# Designing a minibinder against an assimilatory nitrite reductase subunit

The surface to be covered is a patch of strands and loops on an assimilatory nitrite reductase subunit, with exposed hydrophobic side chains bordered by charged ones. A 66-residue helical minibinder lies across it. All structures and outcomes here are expectations from a prediction model, not measurements, and real binding may differ.

Target: MTTHTSYSFVEAGTLQDYMPRLGKIVHIGQKEIAVFRLSDDRVFALNNQSPHKKGGPLCEGMISGHYLFDPLYDWKIDLTTGLVQAPDSGQVRTYPVLVEDNKVRIGFPAET

Starting binder: GLRGEELRSAEEVRRAVEEIAREFGFSPEDVELLRLAAEQLFERRRPSREELRRYAKVVRQMARRR

Backbone model:
Amino acid sequence: MTTHTSYSFVEAGTLQDYMPRLGKIVHIGQKEIAVFRLSDDRVFALNNQSPHKKGGPLCEGMISGHYLFDPLYDWKIDLTTGLVQAPDSGQVRTYPVLVEDNKVRIGFPAET
Amino acid sequence: GLRGEELRSAEEVRRAVEEIAREFGFSPEDVELLRLAAEQLFERRRPSREELRRYAKVVRQMARRR
């Protein structure tokens, strides 16, 4: 069964607001979104809560390539999929990001 | 005997980063990543020296790509 999802995009600053290789929290409504800028200026947005059963923020991790290295649990997370890399497992919710004219926008499902 | 005490100022964080980076033998690039990560942590809370060492181990792993 396929799910039809449309997105509403919210302004989240400009590329200058995001330091390469590190994360930043963006608060949109009641959500905490961890936003990461890669060295090649791609930008990824994840739910800030770690998928680990003990929780914790993802925004404090460090970026190499398209991977987030999470020092809380020594996990490696693929930013393009939100999947925790073997030998561990888990998945974090990702949000689409548009970067146009140096502006960053984060997409959220429009339906409830 | 390591200190688990929270680092209470930006200067204490900076000094801890420098000492840890020296212990790990980091390149300038790795020192910068650790410093920026530690500064970002301090904006939210007070990290401990032990926590910064855990970050340094991750920086080393990232450099080795294992």

The binder's second helix covers target M19, R21, L22 and M62, and its third covers target M62, F69 and P71. Binder R44 and R45 form salt bridges with target E60. Swaps always refer to the binder. Each variant is built on and compared with the reference, the best design so far, initially the starting binder.

## E32R + Y55M

As a variant of the reference, E32R + Y55M is predicted to be a much weaker binder, with no reliable placement on the target. Binder E32 has no steady contact, but Y55 rests against target E60, M62 and P71 and hydrogen-bonds to the E60 backbone. Methionine lacks both ring and hydroxyl, a plausible cause, although E32R may contribute.

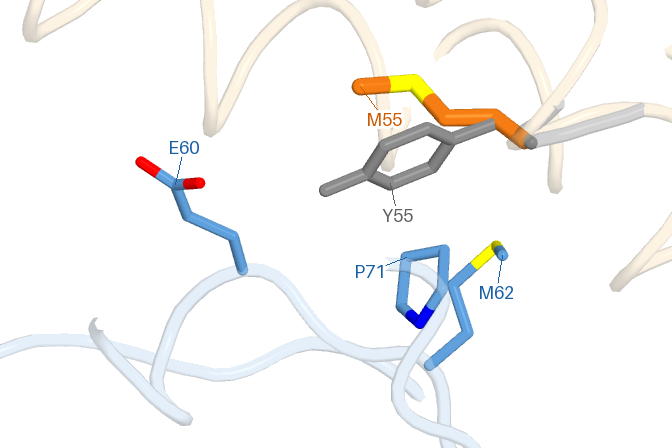
Y55M overlaid on the earlier pose near target E60, M62 and P71, with the old side chain gray, the new one orange and target residues blue. These views use one predicted model apiece and draw its polar contacts as dashes; the text goes by what most predictions agree on, which may be fewer bonds.

## L36F + M62L

The L36F + M62L variant is dropped: it is expected to bind far worse, and its position is uncertain. In the reference, binder L36 touches target M19, while binder M62 lies against target M62, S64 and F69. Branched leucine may fit there less well than flexible methionine, but the two swaps cannot be separated.

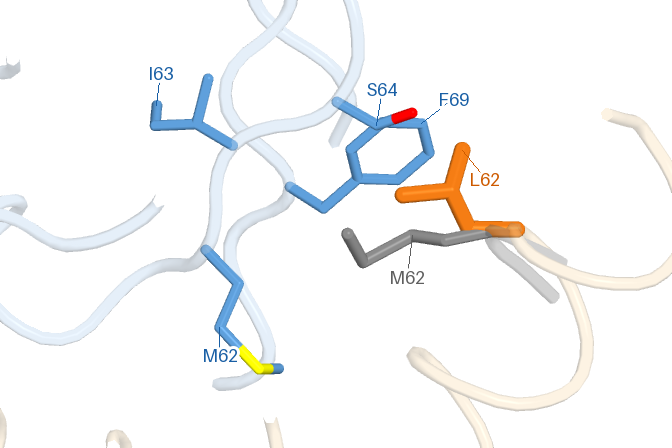
M62L overlaid on the earlier pose near target M62, I63, S64 and F69.

## R44Q + Y55G

Outcome of R44Q + Y55G: the modelled complex is greatly destabilized and has no dependable geometry. Both original residues hold target E60. Glutamine cannot keep the salt bridge of binder R44, and glycine removes the whole Y55 side chain while favoring helices poorly. Either could matter.

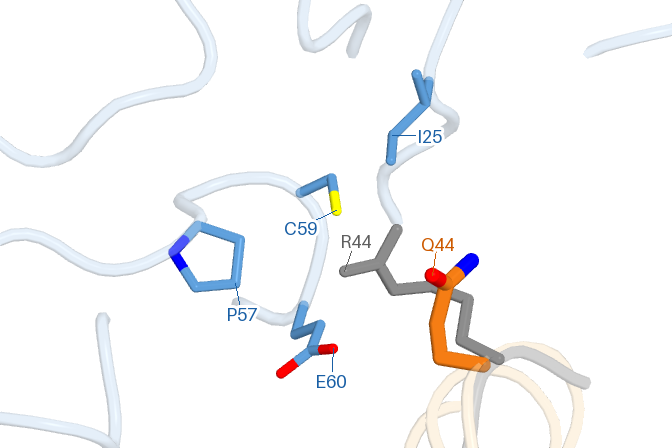
R44Q overlaid on the earlier pose near target I25, P57, C59 and E60.

## L41I

L41I is predicted to be a much weaker binder than the reference, and the model cannot dock it with confidence. Binder L41 sits against target E60. Isoleucine is the same size but branches next to the backbone, which suggests that shape matters here as well as hydrophobicity.

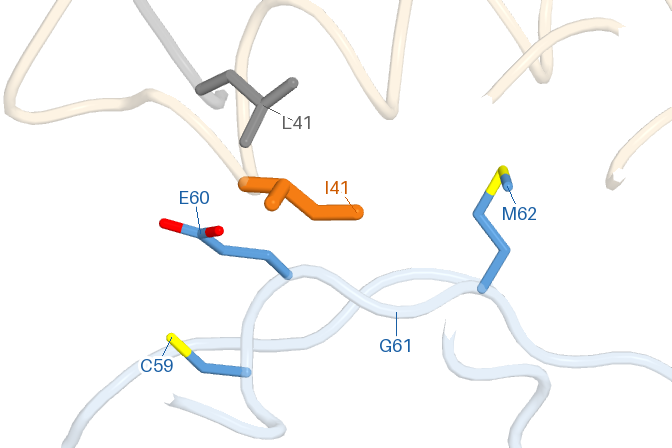
L41I overlaid on the earlier pose near target C59, E60, G61 and M62.

## L41V + Y55M

The L41V + Y55M variant is set aside, with far worse computed binding and no trustworthy placement. Both positions normally touch target E60. Valine branches early, as isoleucine does, and methionine again removes the tyrosine's hydrogen bond. The result fits the earlier ones without isolating either swap.

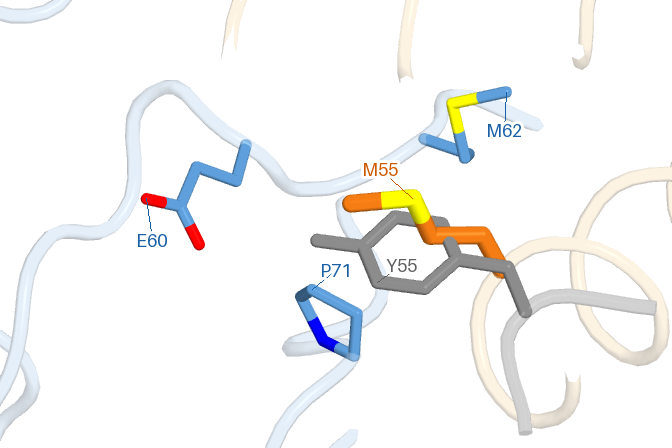
Y55M near target E60, M62 and P71.

## R54F + V58A

Outcome of R54F + V58A: strong predicted destabilization, with the binding mode unresolved. Binder R54 only grazes target P71, whereas V58 nestles among target M62, F69 and P71. Alanine may leave that hydrophobic site underfilled, though the new phenylalanine could also interfere.

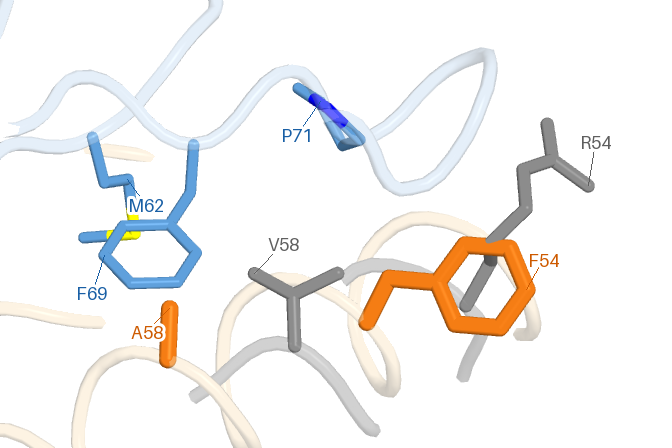
V58A and R54F near target M62, F69 and P71.

## L33F

As a variant of the reference, L33F is predicted to be a stronger binder. Phenylalanine keeps the leucine's partners, target R21, L22 and M62, and binder M62 gains contact with target I63. The broad ring probably covers this patch more fully, including the nonpolar stem of the arginine. This variant becomes the reference.

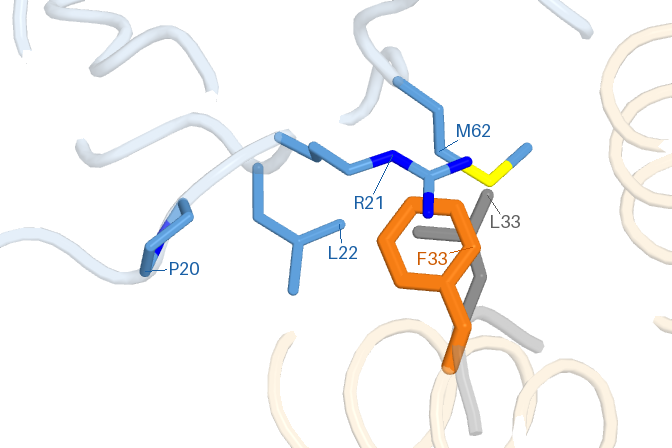
L33F near target P20, R21, L22 and M62.

## F33K + L36N

The F33K + L36N variant is dropped, as it is expected to bind far worse and finds no convincing position. Binder F33 and L36 provide nonpolar cover for target M19, R21, L22 and M62. Both replacements are polar, and lysine would bring a positive charge near target R21, so the chemistry seems poorly matched.

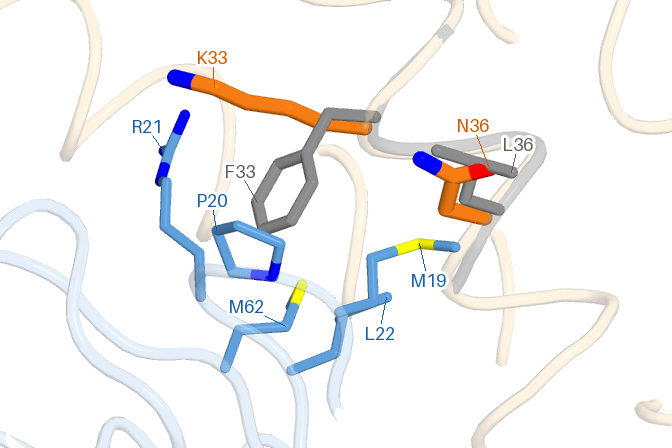
F33K and L36N overlaid on the earlier pose near target M19, P20, R21, L22 and M62.

## L36F + R54K

Outcome of L36F + R54K: the computed complex is much less stable. Binder F36 touches target L22 as well as M19, and K54 brushes target L72 as well as P71. Binder E51 also reaches target L72, while binder M62 loses target I63. These contacts do not explain so large a decline, but L36F now appears in two poor variants.

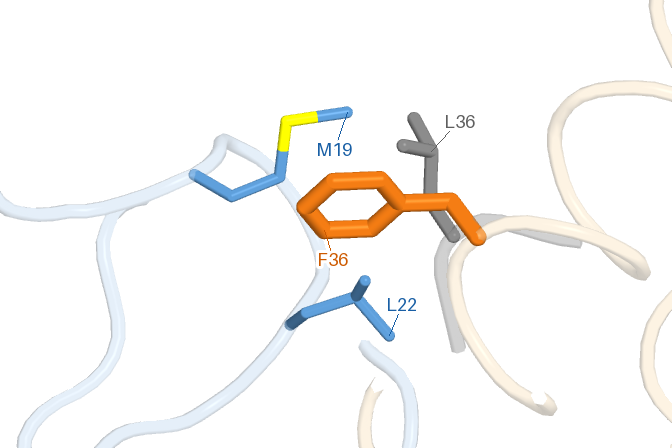
L36F near target M19 and L22.

## E5R + R65E

E5R + R65E is predicted to be a stronger binder than the reference. Binder position 5 has no steady target contact before or after. R65 only skims target F69, whereas E65 lies against it and forms a salt bridge with target K76. Binder A37 gains target L22, and binder M62 loses target I63. The new charge pairing is the likeliest reason, though it is not tested alone. Both swaps enter the reference.

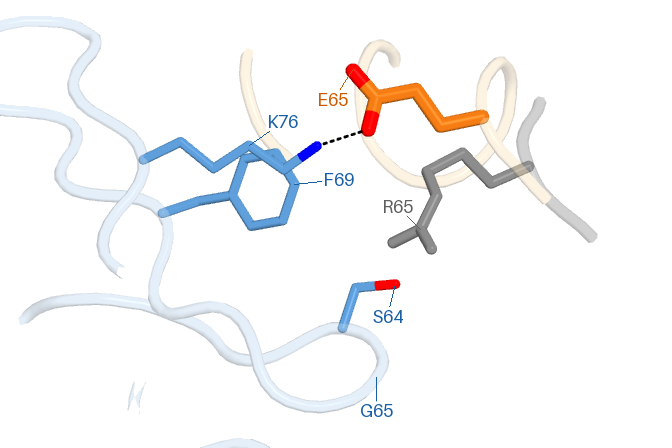
R65E near target S64, G65, F69 and K76.

## Q61R

The Q61R variant brings no real gain or loss in predicted binding. Arginine keeps the glutamine's contact with target F69 and adds a salt bridge and a backbone hydrogen bond to target D74. However, binder E65 comes off target F69, which may offset the benefit. The reference keeps Q61.

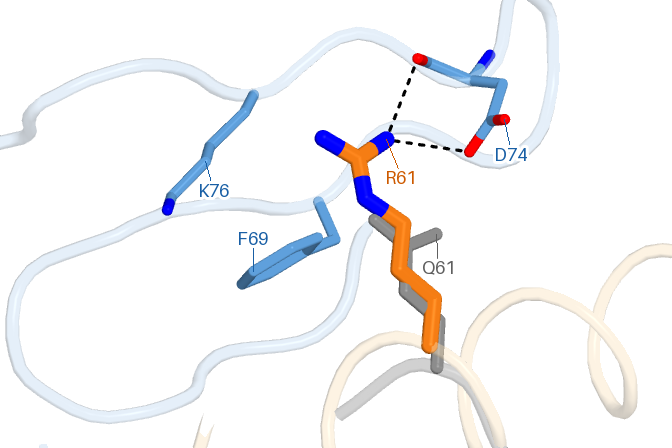
Q61R near target F69, D74 and K76.

## E6L + F26L

Outcome of E6L + F26L: the modelled complex is stabilized. Neither binder position makes steady contact with the target, before or after, so the interface offers no explanation. An effect on the binder's own loops or fold is possible. The pair is carried into the reference.

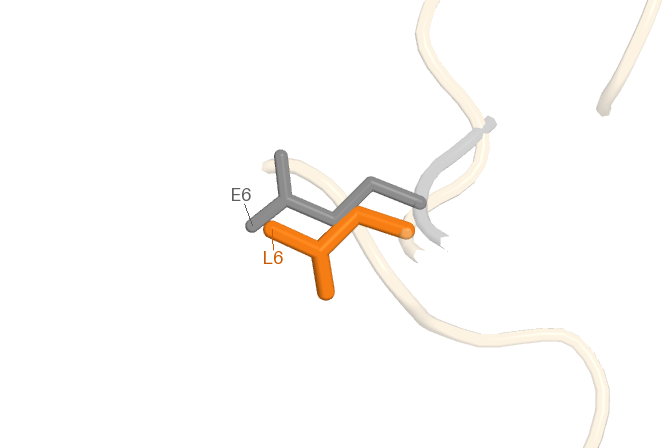
E6L, with no target residue close enough to be drawn.

## V58M

As a variant of the reference, V58M is expected to bind about equally well. Methionine keeps target M62, F69 and P71 and extends to target D70 and D74, while binder M62 regains target I63. The site evidently has room, but nonpolar contact with aspartates may add little. V58 stays.

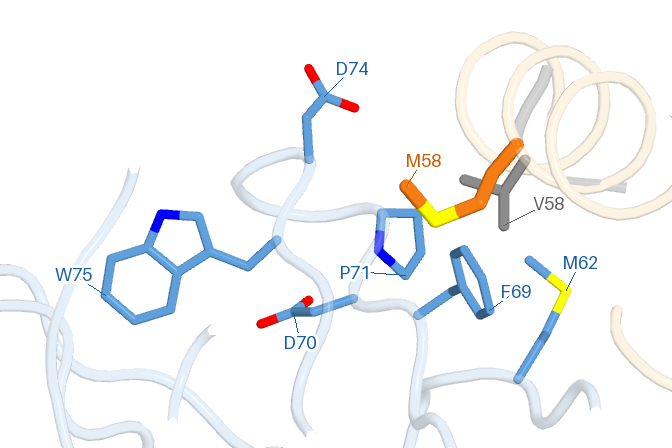
V58M near target M62, F69, D70, P71, D74 and W75.

## F33N + V59I

The F33N + V59I variant is discarded, with far worse predicted binding. Binder N33 hydrogen-bonds to target R21 but gives up the ring's packing on R21, L22 and M62. Binder I59 touches target M62 just as valine does. Binder A37 also loses target L22, and binder R44 loses target C59. The missing ring is the likelier cause.

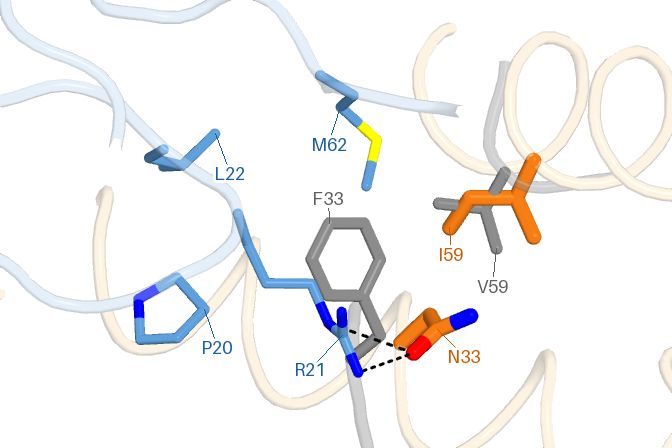
F33N and V59I near target P20, R21, L22 and M62.

## F33N + E65Q

Outcome of F33N + E65Q: the computed complex is severely destabilized. Binder N33 again trades nonpolar packing for a hydrogen bond to target R21, and binder A37 again loses target L22. Binder Q65 stays on target F69, but the salt bridge to target K76 becomes a neutral hydrogen bond. Two poor results with F33N suggest that a polar contact cannot replace the ring.

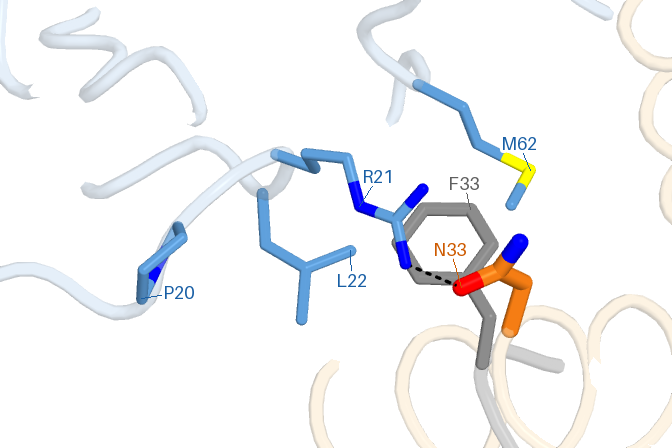
F33N near target P20, R21, L22 and M62.

## R45K + M62R

R45K + M62R is predicted to be a much weaker binder than the reference, with no settled position on the target. Lysine keeps the charge that binder R45 offers target E60, though with less reach. Arginine at binder position 62 puts a charge where methionine meets target M62, S64 and F69. That looks more disruptive, and as with leucine it may fit poorly, but neither swap is isolated.

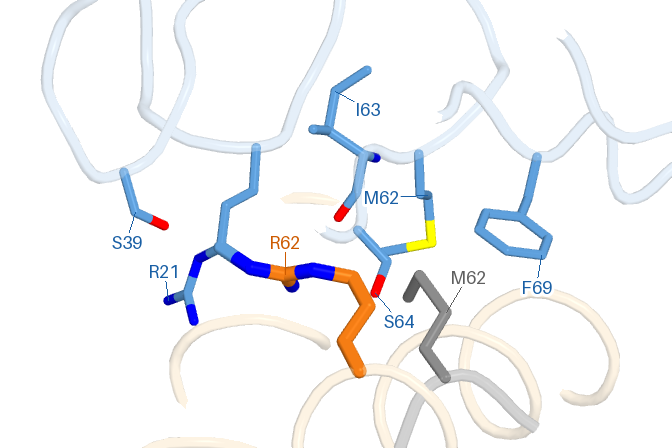
M62R near target R21, S39, M62, I63, S64 and F69.

## R44Y + V59Q

The R44Y + V59Q variant is dropped: expected binding is far worse and the arrangement uncertain. Binder R44 lies along target C59 and E60, and tyrosine cannot supply its salt bridge to E60. Glutamine replaces the nonpolar contact of binder V59 with target M62 by a polar side chain. Both may contribute.

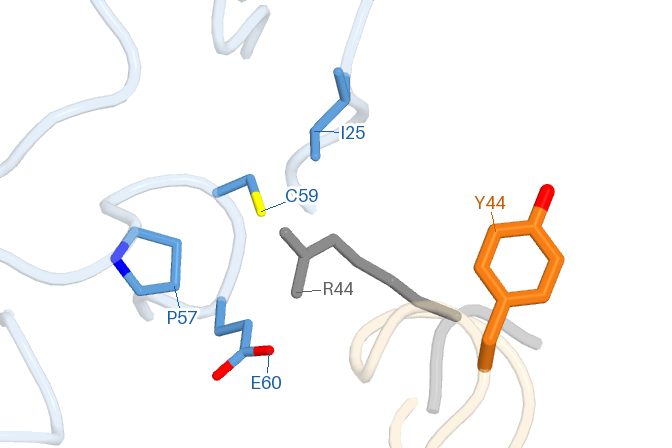
R44Y near target I25, P57, C59 and E60.

## What the target asks of a binder

The best design carries E5R + E6L + F26L + L33F + R65E. It is predicted to bind far better than the start, with a confidently modelled interface.

Final binder: GLRGRLLRSAEEVRRAVEEIAREFGLSPEDVEFLRLAAEQLFERRRPSREELRRYAKVVRQMARER

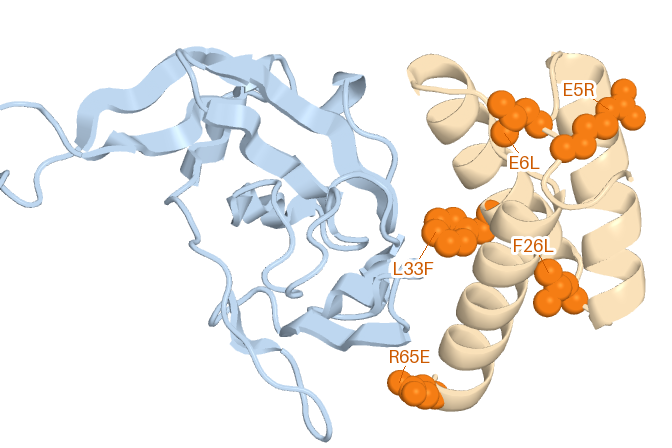
The final complex, with the target pale blue, the binder pale orange and side chains that differ from the start as orange spheres.

The predictions favor nonpolar cover around target M62. Phenylalanine at binder position 33 outperforms leucine over target R21, L22 and M62, with binder L36 and A37 alongside. Binder V58, V59 and M62 continue the cover toward target F69 and P71, and position 58 also accepts methionine.

Around target E60, they favor keeping binder R44 and R45 for charge, L41 for shape, and Y55 for its ring and its hydrogen bond to the target backbone. At the rim, an acidic binder residue 65 appears to suit target K76, while a new salt bridge from binder position 61 to target D74 brings no net benefit.

The predictions argue against polar or charged replacements in the hydrophobic center, early branching at binder position 41, a ring at 36, shrinking 58, and giving up the contacts with target E60. Most of these warnings rest on paired swaps, so they are less certain than the individual results for L33F and L41I.